Engineer: The target is an archease domain-containing protein from bacteria.

Target sequence: MPGSYKFIDHTADIACEISGDTIDELFTAASEAWRSSVVDETNYCEIETKTIELESFSKEQLLVDFLNELNFLLFTRKWLFNLIVDISITKKNGEWEIKAEIEGMPLSSEIKLKQEIKAITFHQMEIEKKGNKYSTLLVFDI

Starting binder: MEELLRQFDELLEEAKKVAKDPDSYRYIKDLIESILRDVEEWIEEGTEPEEFIIKYMRQQLRFLRSLIERLKD

This is the structural model for those sequences.
């Protein structure tokens, strides 16, 4: 089952509830929430693929780092993430690893950003499992 | 804790030297400021153990070093 996200009312930042049947689906849904907060639906041209590999002490920190990587590509490389082509999240030797193949395109002057996310932060976030679903609350600092 | 804070300052100065444009420097600066804001909140509120805060800061420094190295490309 694909993951899902839902924006919720928050005062100064953007908050989004994320869920999925697997950790992979949760990360995918979180990337979709990030993209939705940054840009309206647009036609992607000159699609490129990139590989992201990261390691972290926890799945929560790994999620934060992964989303900040998408943000890094946007602001420092002018490259706009579209979707995850393939994703693998594993725990090995006490660390959490992600290997993701993603696609996107160079940002053009014709694309208007809805807002600029300064950072994705760890606001006491926990990825919880209730029954067969993982869920968390993400906060985007704008 | 003081040593780790010094390392964030050093990374910010390095980002200033190596960033090829103001947007790249600003992104690193904003990210560092956001990280340190969370740390300050956890310390003030007592909501996280010091061992976790130190572990978090070390991981963030590792991540930031990787990003800053990539700014040189």
């Amino acid at each position: 089952m694909p993951g899902s996200y839902k924006f919720i009312d928050h005062t100064a930042d953007i908050a989004c509830e994320i869920s999925g049947d697997t950790i992979d689906e949760l990360f995918t849904a979180a990337s979709e929430a990030w993209r939705s907060s940054v840009v309206d639906e647009t036609n992607y041209c000159e699609i490129e693929t990139k590989t992201i590999e990261l390691e972290s002490f926890s799945k929560e920190q790994l999620l934060v780092d992964f989303l900040n990587e998408l943000n890094f590509l946007l602001f420092t490389r002018k490259w706009l993430f579209n979707l995850i082509v393939d994703i693998s999240i594993t725990k090995k030797n006490g660390e959490w690893e992600i290997k993701a193949e993603i696609e996107g395109m160079p940002l053009s002057s014709e694309i208007k950003l809805k807002q600029e996310i300064k950072a994705i932060t760890f606001h006491q976030m926990e990825i919880e499992k209730k029954g067969n679903k993982y869920s968390t609350l993400l906060v985007f600092d704008i | 804790m003081e040593e780790l804070l010094r390392q964030f300052d050093e990374l910010l100065e390095e980002a200033k030297k190596v960033a090829k444009d103001p947007d790249s420097y600003r992104y690193i600066k904003d990210l560092i400021e956001s990280i340190l804001r969370d740390v300050e909140e956890w310390i003030e509120e007592g909501t996280e153990p010091e061992e976790f805060i130190i572990k978090y800061m070390r991981q963030q420094l590792r991540f930031l070093r990787s990003l800053i190295e990539r700014l040189k490309d």

Analyst: Structures and outcomes alike are computed here: a prediction model's scoring of the interface, not a laboratory assay, decides whether a mutation counts as better or worse.

Engineer: The first step puts threonine in place of Leu71, near the end of the binder's helix 3. How does it fare against the starting design, our first baseline?

Analyst: Predicted affinity falls, so the baseline stays. The binder's Leu71 rests against target Phe72 and Thr76; Thr71 keeps only Phe72. New polar contacts to target Arg77 appear nearby, from Asp21 and Ser24, without rescuing the result. A likely reason is that threonine, smaller and more polar, covers this greasy spot less well.

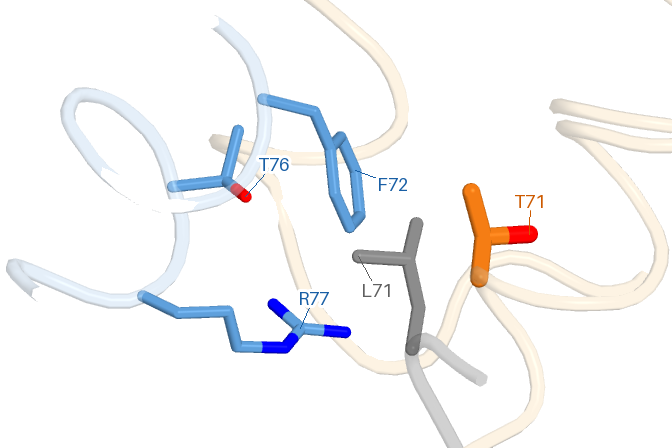
Threonine (orange) in place of the binder's Leu71 (gray), with target Phe72, Thr76 and Arg77 in blue. The close-ups each come from a single predicted structure, whose polar contacts are dashed; only those that persist from model to model count as bonds in the text.

Engineer: The next step has three mutations: asparagine in place of Glu48, in the loop before helix 3; asparagine in place of Leu71; and tyrosine in place of Asp73, the last residue.

Analyst: This trio comes out behind in the prediction, and the baseline is kept. Asn71 touches target Phe72 but loses Thr76, much as threonine did. Residue 48 makes only slight contact with target Gln124 before and after, while Tyr73 gives up a faint contact with target Arg77. Polar asparagine suiting a nonpolar patch poorly is a fair inference, though the three changes aren't separated.

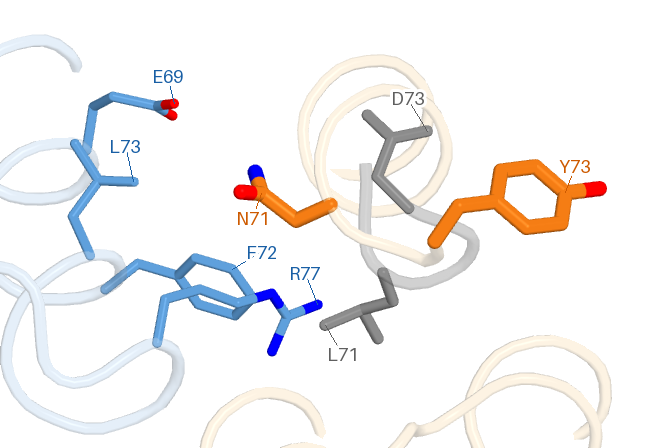
Asparagine in place of Leu71 and tyrosine in place of Asp73, the old binder laid onto the new pose, with target Glu69, Phe72, Leu73 and Arg77.

Engineer: Now tyrosine in place of Ser34, on helix 2, together with tryptophan in place of Lys55, on helix 3.

Analyst: Predicted affinity falls again, leaving the baseline unchanged. Ser34 hydrogen-bonds to target Asp141; Tyr34 lies against Asp141 and Ala119 without that bond. Position 55 trades target Phe57 for Ser58 and Phe122. Elsewhere, the binder's Phe63 loses target Leu54. Two much bulkier side chains may disturb their neighbors, but the pair can't be untangled.

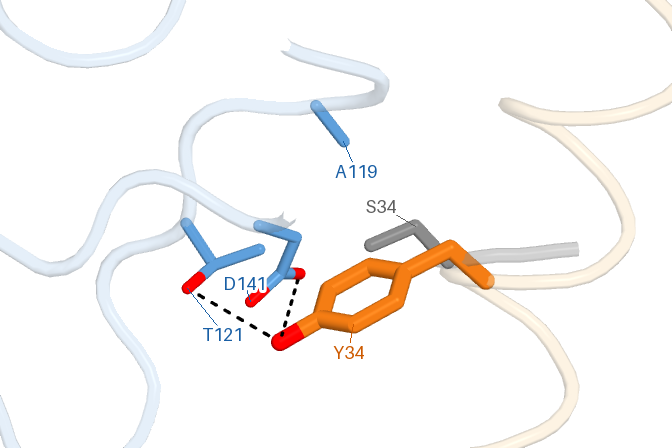
Tyrosine in place of Ser34, with target Ala119, Thr121 and Asp141.

Engineer: What about serine in place of Leu31 on helix 2, leucine in place of Phe63 on helix 3, and asparagine in place of Asp73?

Analyst: The prediction calls it level, and the baseline stays. Phe63 sits against target Leu54, Asp65 and Asn68, whereas Leu63 keeps only Asp65. Residue 31 loses light contacts with Asn68, Lys118 and Ala119, and residue 73 stays at the fringe of Arg77. The contacts alone would suggest a loss, so they don't explain the tie; leucine is at least still nonpolar.

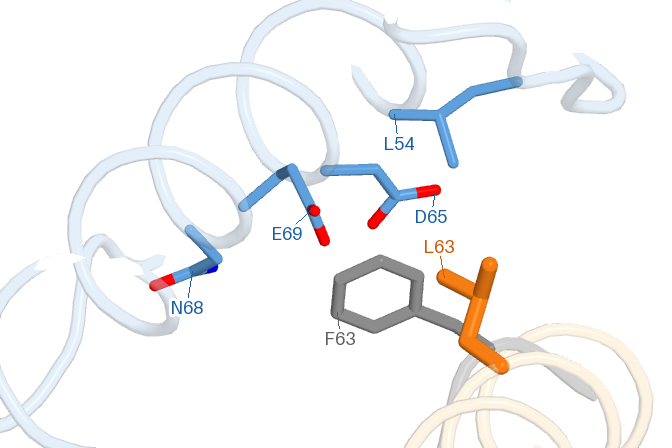
Leucine in place of Phe63, with target Leu54, Asp65, Asn68 and Glu69.

Engineer: A single mutation next: serine in place of Asp73, at the binder's tail end.

Analyst: Predicted affinity hardly moves, so this one isn't carried forward. Asp73 only grazes target Arg77, and Ser73 hydrogen-bonds to it. Serine gives up a negative charge that could favor the positive arginine, which may offset the new bond.

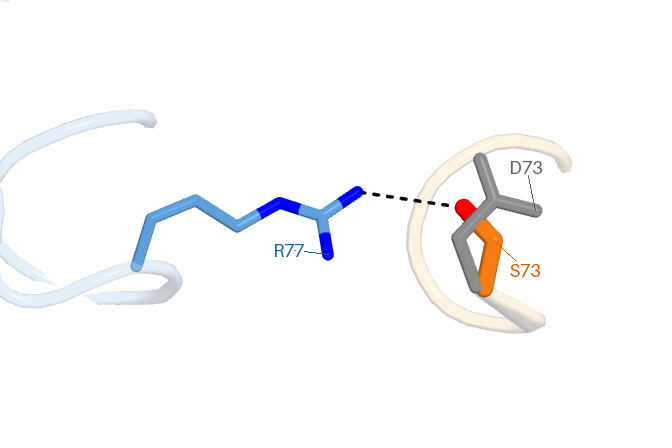
Serine in place of Asp73, with target Arg77.

Engineer: And tryptophan in place of Glu45, toward the end of helix 2?

Analyst: No real change in the prediction; the baseline holds. Glu45 has a passing contact with target Gln124, and Trp45 has no steady one. With so little contact to lose, a neutral result is plausible.

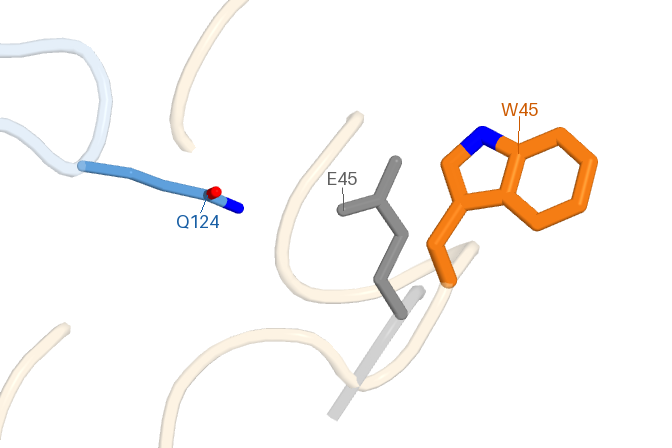
Tryptophan in place of Glu45, with target Gln124.

Engineer: The following step changes three helix 3 residues: leucine in place of Tyr56, leucine in place of Gln59, and valine in place of Arg70.

Analyst: It comes out far behind in the prediction, and the baseline stays. The model no longer places the binder reliably, so the new contacts can't be read. In the baseline, Tyr56 lies on target Gln61 and Phe122; Gln59 hydrogen-bonds to the backbone of Glu55 and touches Ser56, Phe57 and Gln61; Arg70 pairs with Glu69. Swapping three polar side chains for greasy ones plausibly costs those polar links, but no single change can be blamed.

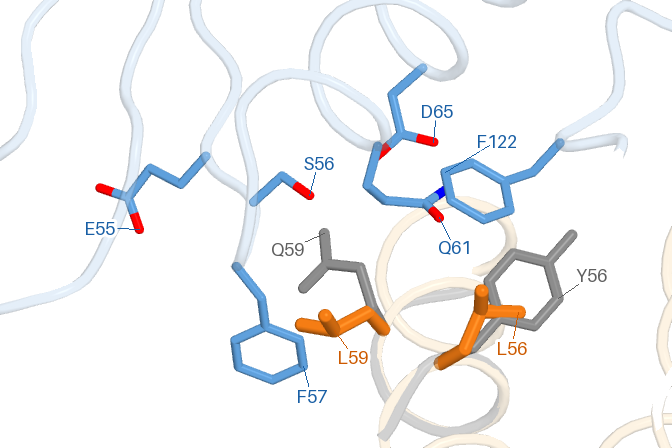
Leucines in place of Gln59 and Tyr56, the variant laid onto the earlier design's pose, with target Glu55, Ser56, Phe57, Gln61, Asp65 and Phe122.

Engineer: Alanine in place of Leu31, alone this time?

Analyst: Predicted affinity falls, so Leu31 stays. Its light contacts with target Asn68, Lys118 and Ala119 disappear, and the binder's Leu71 loses Thr76. Tyr27 gains hydrogen bonds to Asn71 and the backbone of Phe72, yet the result is still worse. Alanine's smaller size may leave a gap, though serine at this position came out level alongside other mutations, so size isn't a sure explanation.

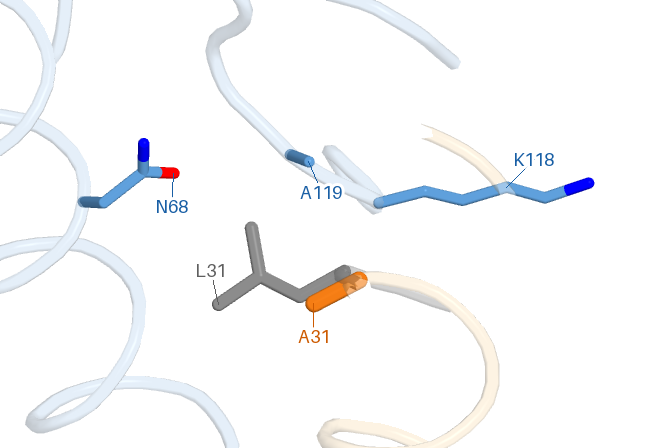
Alanine in place of Leu31, with target Asn68, Lys118 and Ala119.

Engineer: Another helix 3 trio: phenylalanine in place of Arg62, arginine in place of Phe63, and lysine in place of Arg70.

Analyst: Behind in the prediction, with the baseline kept. Arg62 forms salt bridges with target Glu55 and Glu95, and Phe62 finds no steady partner. Arg63 gains salt bridges with Asp65 and Glu69 but gives up Leu54 and Asn68. Lys70 keeps its links to Glu69, Phe72 and Arg77. Losing a positive charge opposite two glutamates is a plausible cost, though the step doesn't isolate it.

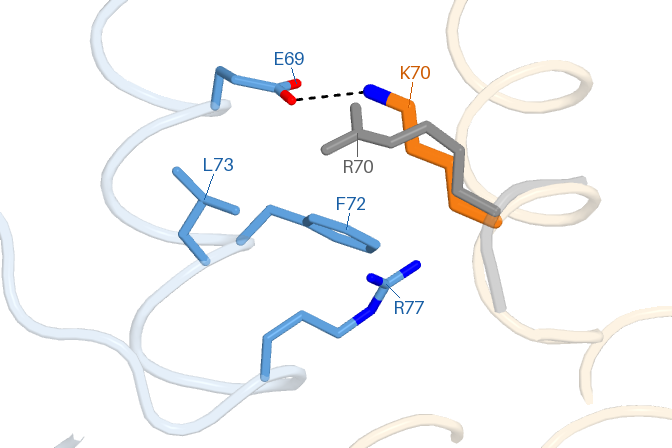
Lysine in place of Arg70, with target Glu69, Phe72, Leu73 and Arg77.

Engineer: Now asparagine in place of Gln59, in the middle of helix 3.

Analyst: Predicted affinity rises sharply, and this becomes the new baseline. Gln59 bonds to the backbone of target Glu55 and touches Ser56, Phe57 and Gln61. Asn59 bonds instead to the backbone of Phe57 and to Asp65, still resting on Ser56 and Phe57. Asparagine keeps the amide on a shorter side chain, which may suit this close stretch better. As the only mutation, it earns the credit.

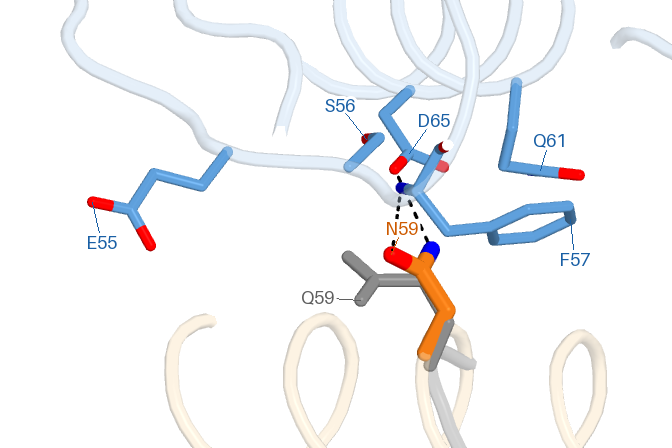
Asparagine in place of Gln59, with target Glu55, Ser56, Phe57, Gln61 and Asp65.

Engineer: On the Asn59 baseline, the next step has phenylalanine in place of Tyr56, lysine in place of Ser66, and glutamine in place of Arg70, all on helix 3.

Analyst: The trio comes out ahead in the prediction and is carried forward whole. Phe56 contacts target Gln61 and Phe122, where Tyr56 had Phe57 and Gln61. Ser66 had no steady contact; Lys66 reaches Leu54 and forms a salt bridge with Glu69. Gln70 swaps Arg70's salt bridge with Glu69 for a hydrogen bond, and no longer sets a positive charge near Arg77. Lysine's attraction to Glu69 may help, but the gain belongs to the set.

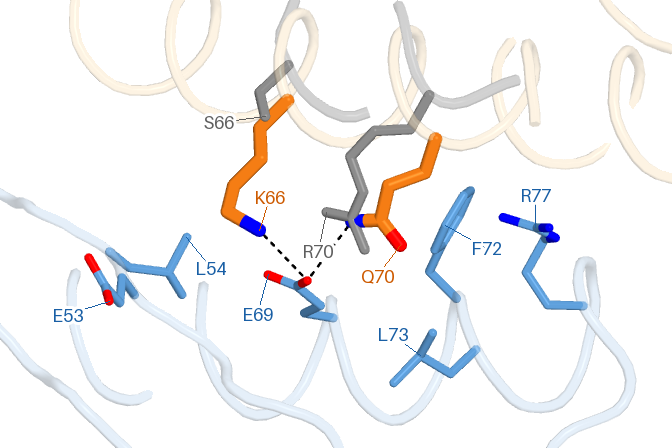
Glutamine in place of Arg70 and lysine in place of Ser66, with target Glu53, Leu54, Glu69, Phe72, Leu73 and Arg77.

Engineer: From that baseline, tryptophan in place of Lys55 and glutamine in place of Leu71?

Analyst: Predicted affinity falls steeply, and neither is kept. Trp55 makes only faint contact with target Phe57 and Glu95, and Gln71 still touches Phe72 as Leu71 did. Nearby, Asn59 loses a hydrogen bond to Ser56 and Arg62 loses one to the backbone of Glu55. Putting polar glutamine against Phe72 may hurt, but the contacts don't account for so large a drop.

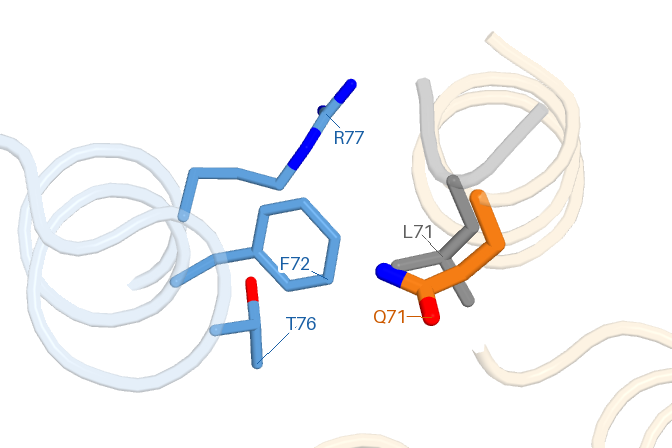
Glutamine in place of Leu71, with target Phe72, Thr76 and Arg77.

Engineer: Next, phenylalanine in place of Tyr27, on helix 2, with arginine in place of Glu48, in the loop.

Analyst: This pair comes out ahead in the prediction and becomes the baseline. Phe27 stays against target Asn71, Phe72 and Thr76, but loses Phe75 and the hydrogen bonds to Asn71 and the backbone of Phe72. Arg48 gains light contacts with Phe122, His123, Gln124 and Met125. Asp23 also regains a salt bridge with Lys78. Perhaps a purely nonpolar ring suits the surface around Phe72, though the two mutations share the credit.

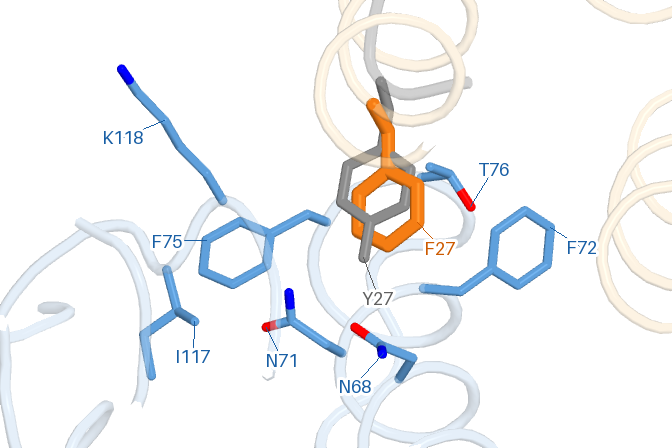
Phenylalanine in place of Tyr27, with target Asn68, Asn71, Phe72, Phe75, Thr76, Ile117 and Lys118.

Engineer: What does phenylalanine in place of Trp42, on helix 2, do?

Analyst: The prediction shows no meaningful difference, so Trp42 remains. It touches target Phe122 and His123 and hydrogen-bonds to the backbone of His123; Phe42 keeps only Phe122. The binder's Glu45 gains a bond to Gln124. An aromatic ring against Phe122 survives either way, which may be why the result holds.

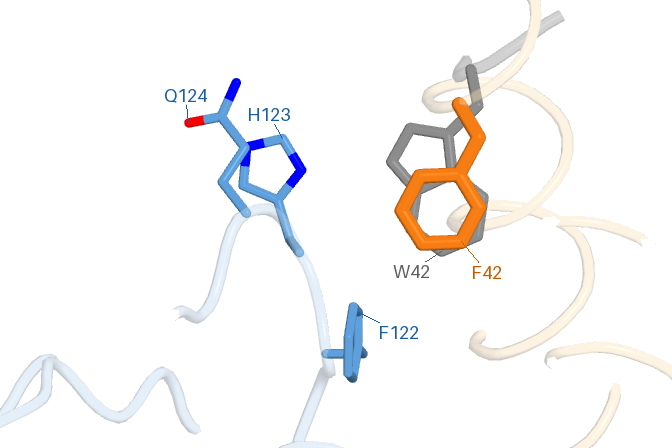
Phenylalanine in place of Trp42, with target Phe122, His123 and Gln124.

Engineer: Three more together: tyrosine in place of Arg26 and proline in place of Asp30, both on helix 2, plus tyrosine in place of Phe63.

Analyst: Far behind in the prediction; the baseline is untouched. The binder's placement becomes unreliable, so no new contacts can be trusted. Beforehand, Arg26 has a salt bridge with target Glu116, Asp30 sits near that same negative charge, and Phe63 covers Leu54, Asp65, Asn68 and Glu69. Proline commonly disrupts helices, so it is a reasonable suspect, but not an isolated one.

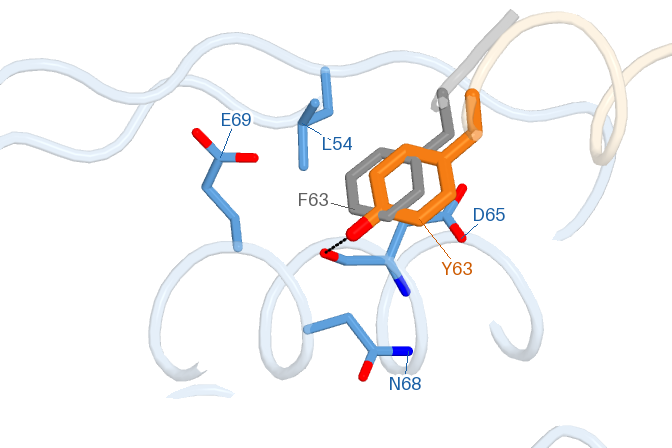
Tyrosine in place of Phe63, with target Leu54, Asp65, Asn68 and Glu69.

Engineer: And threonine in place of Ser24, tyrosine in place of Phe63, and tyrosine in place of Leu71?

Analyst: Predicted affinity drops heavily, and the baseline stands. Tyr63 keeps target Leu54 and hydrogen-bonds to Glu69, but leaves Asp65 and Asn68. Thr24 has a weaker hold on Thr76 than Ser24, and Tyr71 still meets Phe72. Tyrosine's added hydroxyl may fit poorly at 63, though the mutations came as a group.

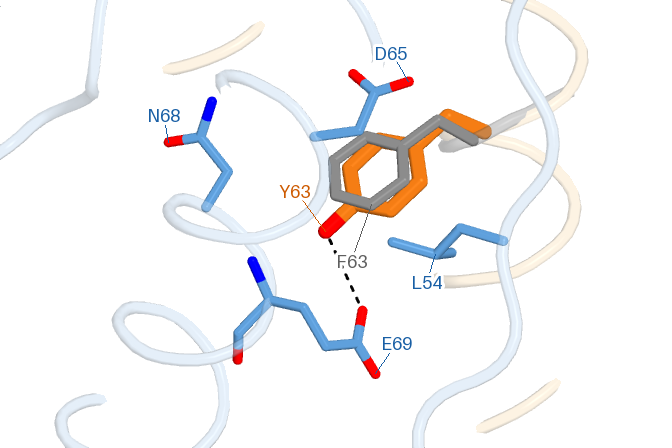
Tyrosine in place of Phe63, with target Leu54, Asp65, Asn68 and Glu69.

Engineer: That completes the steps. Which design is best overall?

Analyst: The baseline with Phe27, Arg48, Phe56, Asn59, Lys66 and Gln70, predicted to be far better than the start.

Final design: MEELLRQFDELLEEAKKVAKDPDSYRFIKDLIESILRDVEEWIEEGTRPEEFIIKFMRNQLRFLRKLIEQLKD

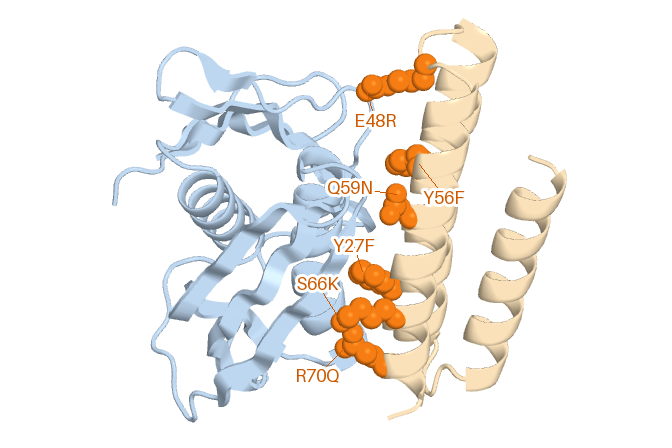
The whole final complex, target pale blue and binder pale orange, with the side chains that differ from the start as orange spheres.

Engineer: So what does this target want from a binder?

Analyst: The predictions favor nonpolar side chains facing the target's greasy patches. Positions 27, 67 and 71 meet Phe72, position 63 covers Leu54, and 42, 52 and 56 meet Phe122. Leucine is the safest choice at 71: threonine alone is predicted worse, and asparagine, glutamine and tyrosine all sit in losing groups. At 63, phenylalanine is favored; leucine came out level in a group, while arginine and tyrosine appeared only in losing ones.

Position 59 gives the clearest lesson: asparagine, bonding to the backbone of Phe57, is strongly favored over glutamine. Around it, charges should complement the target's: Arg62 faces Glu55 and Glu95, Arg37 faces Asp141, Arg26 faces Glu116, and Asp23 faces Lys78. Near Glu69, Lys66 and Gln70 belong to a winning set, without separate proof for either.

The predictions advise against alanine at 31 and, less certainly, tryptophan at 55 or proline at 30, which were only tried in company. Positions 42, 45 and 73 look more forgiving, since single mutations there changed little.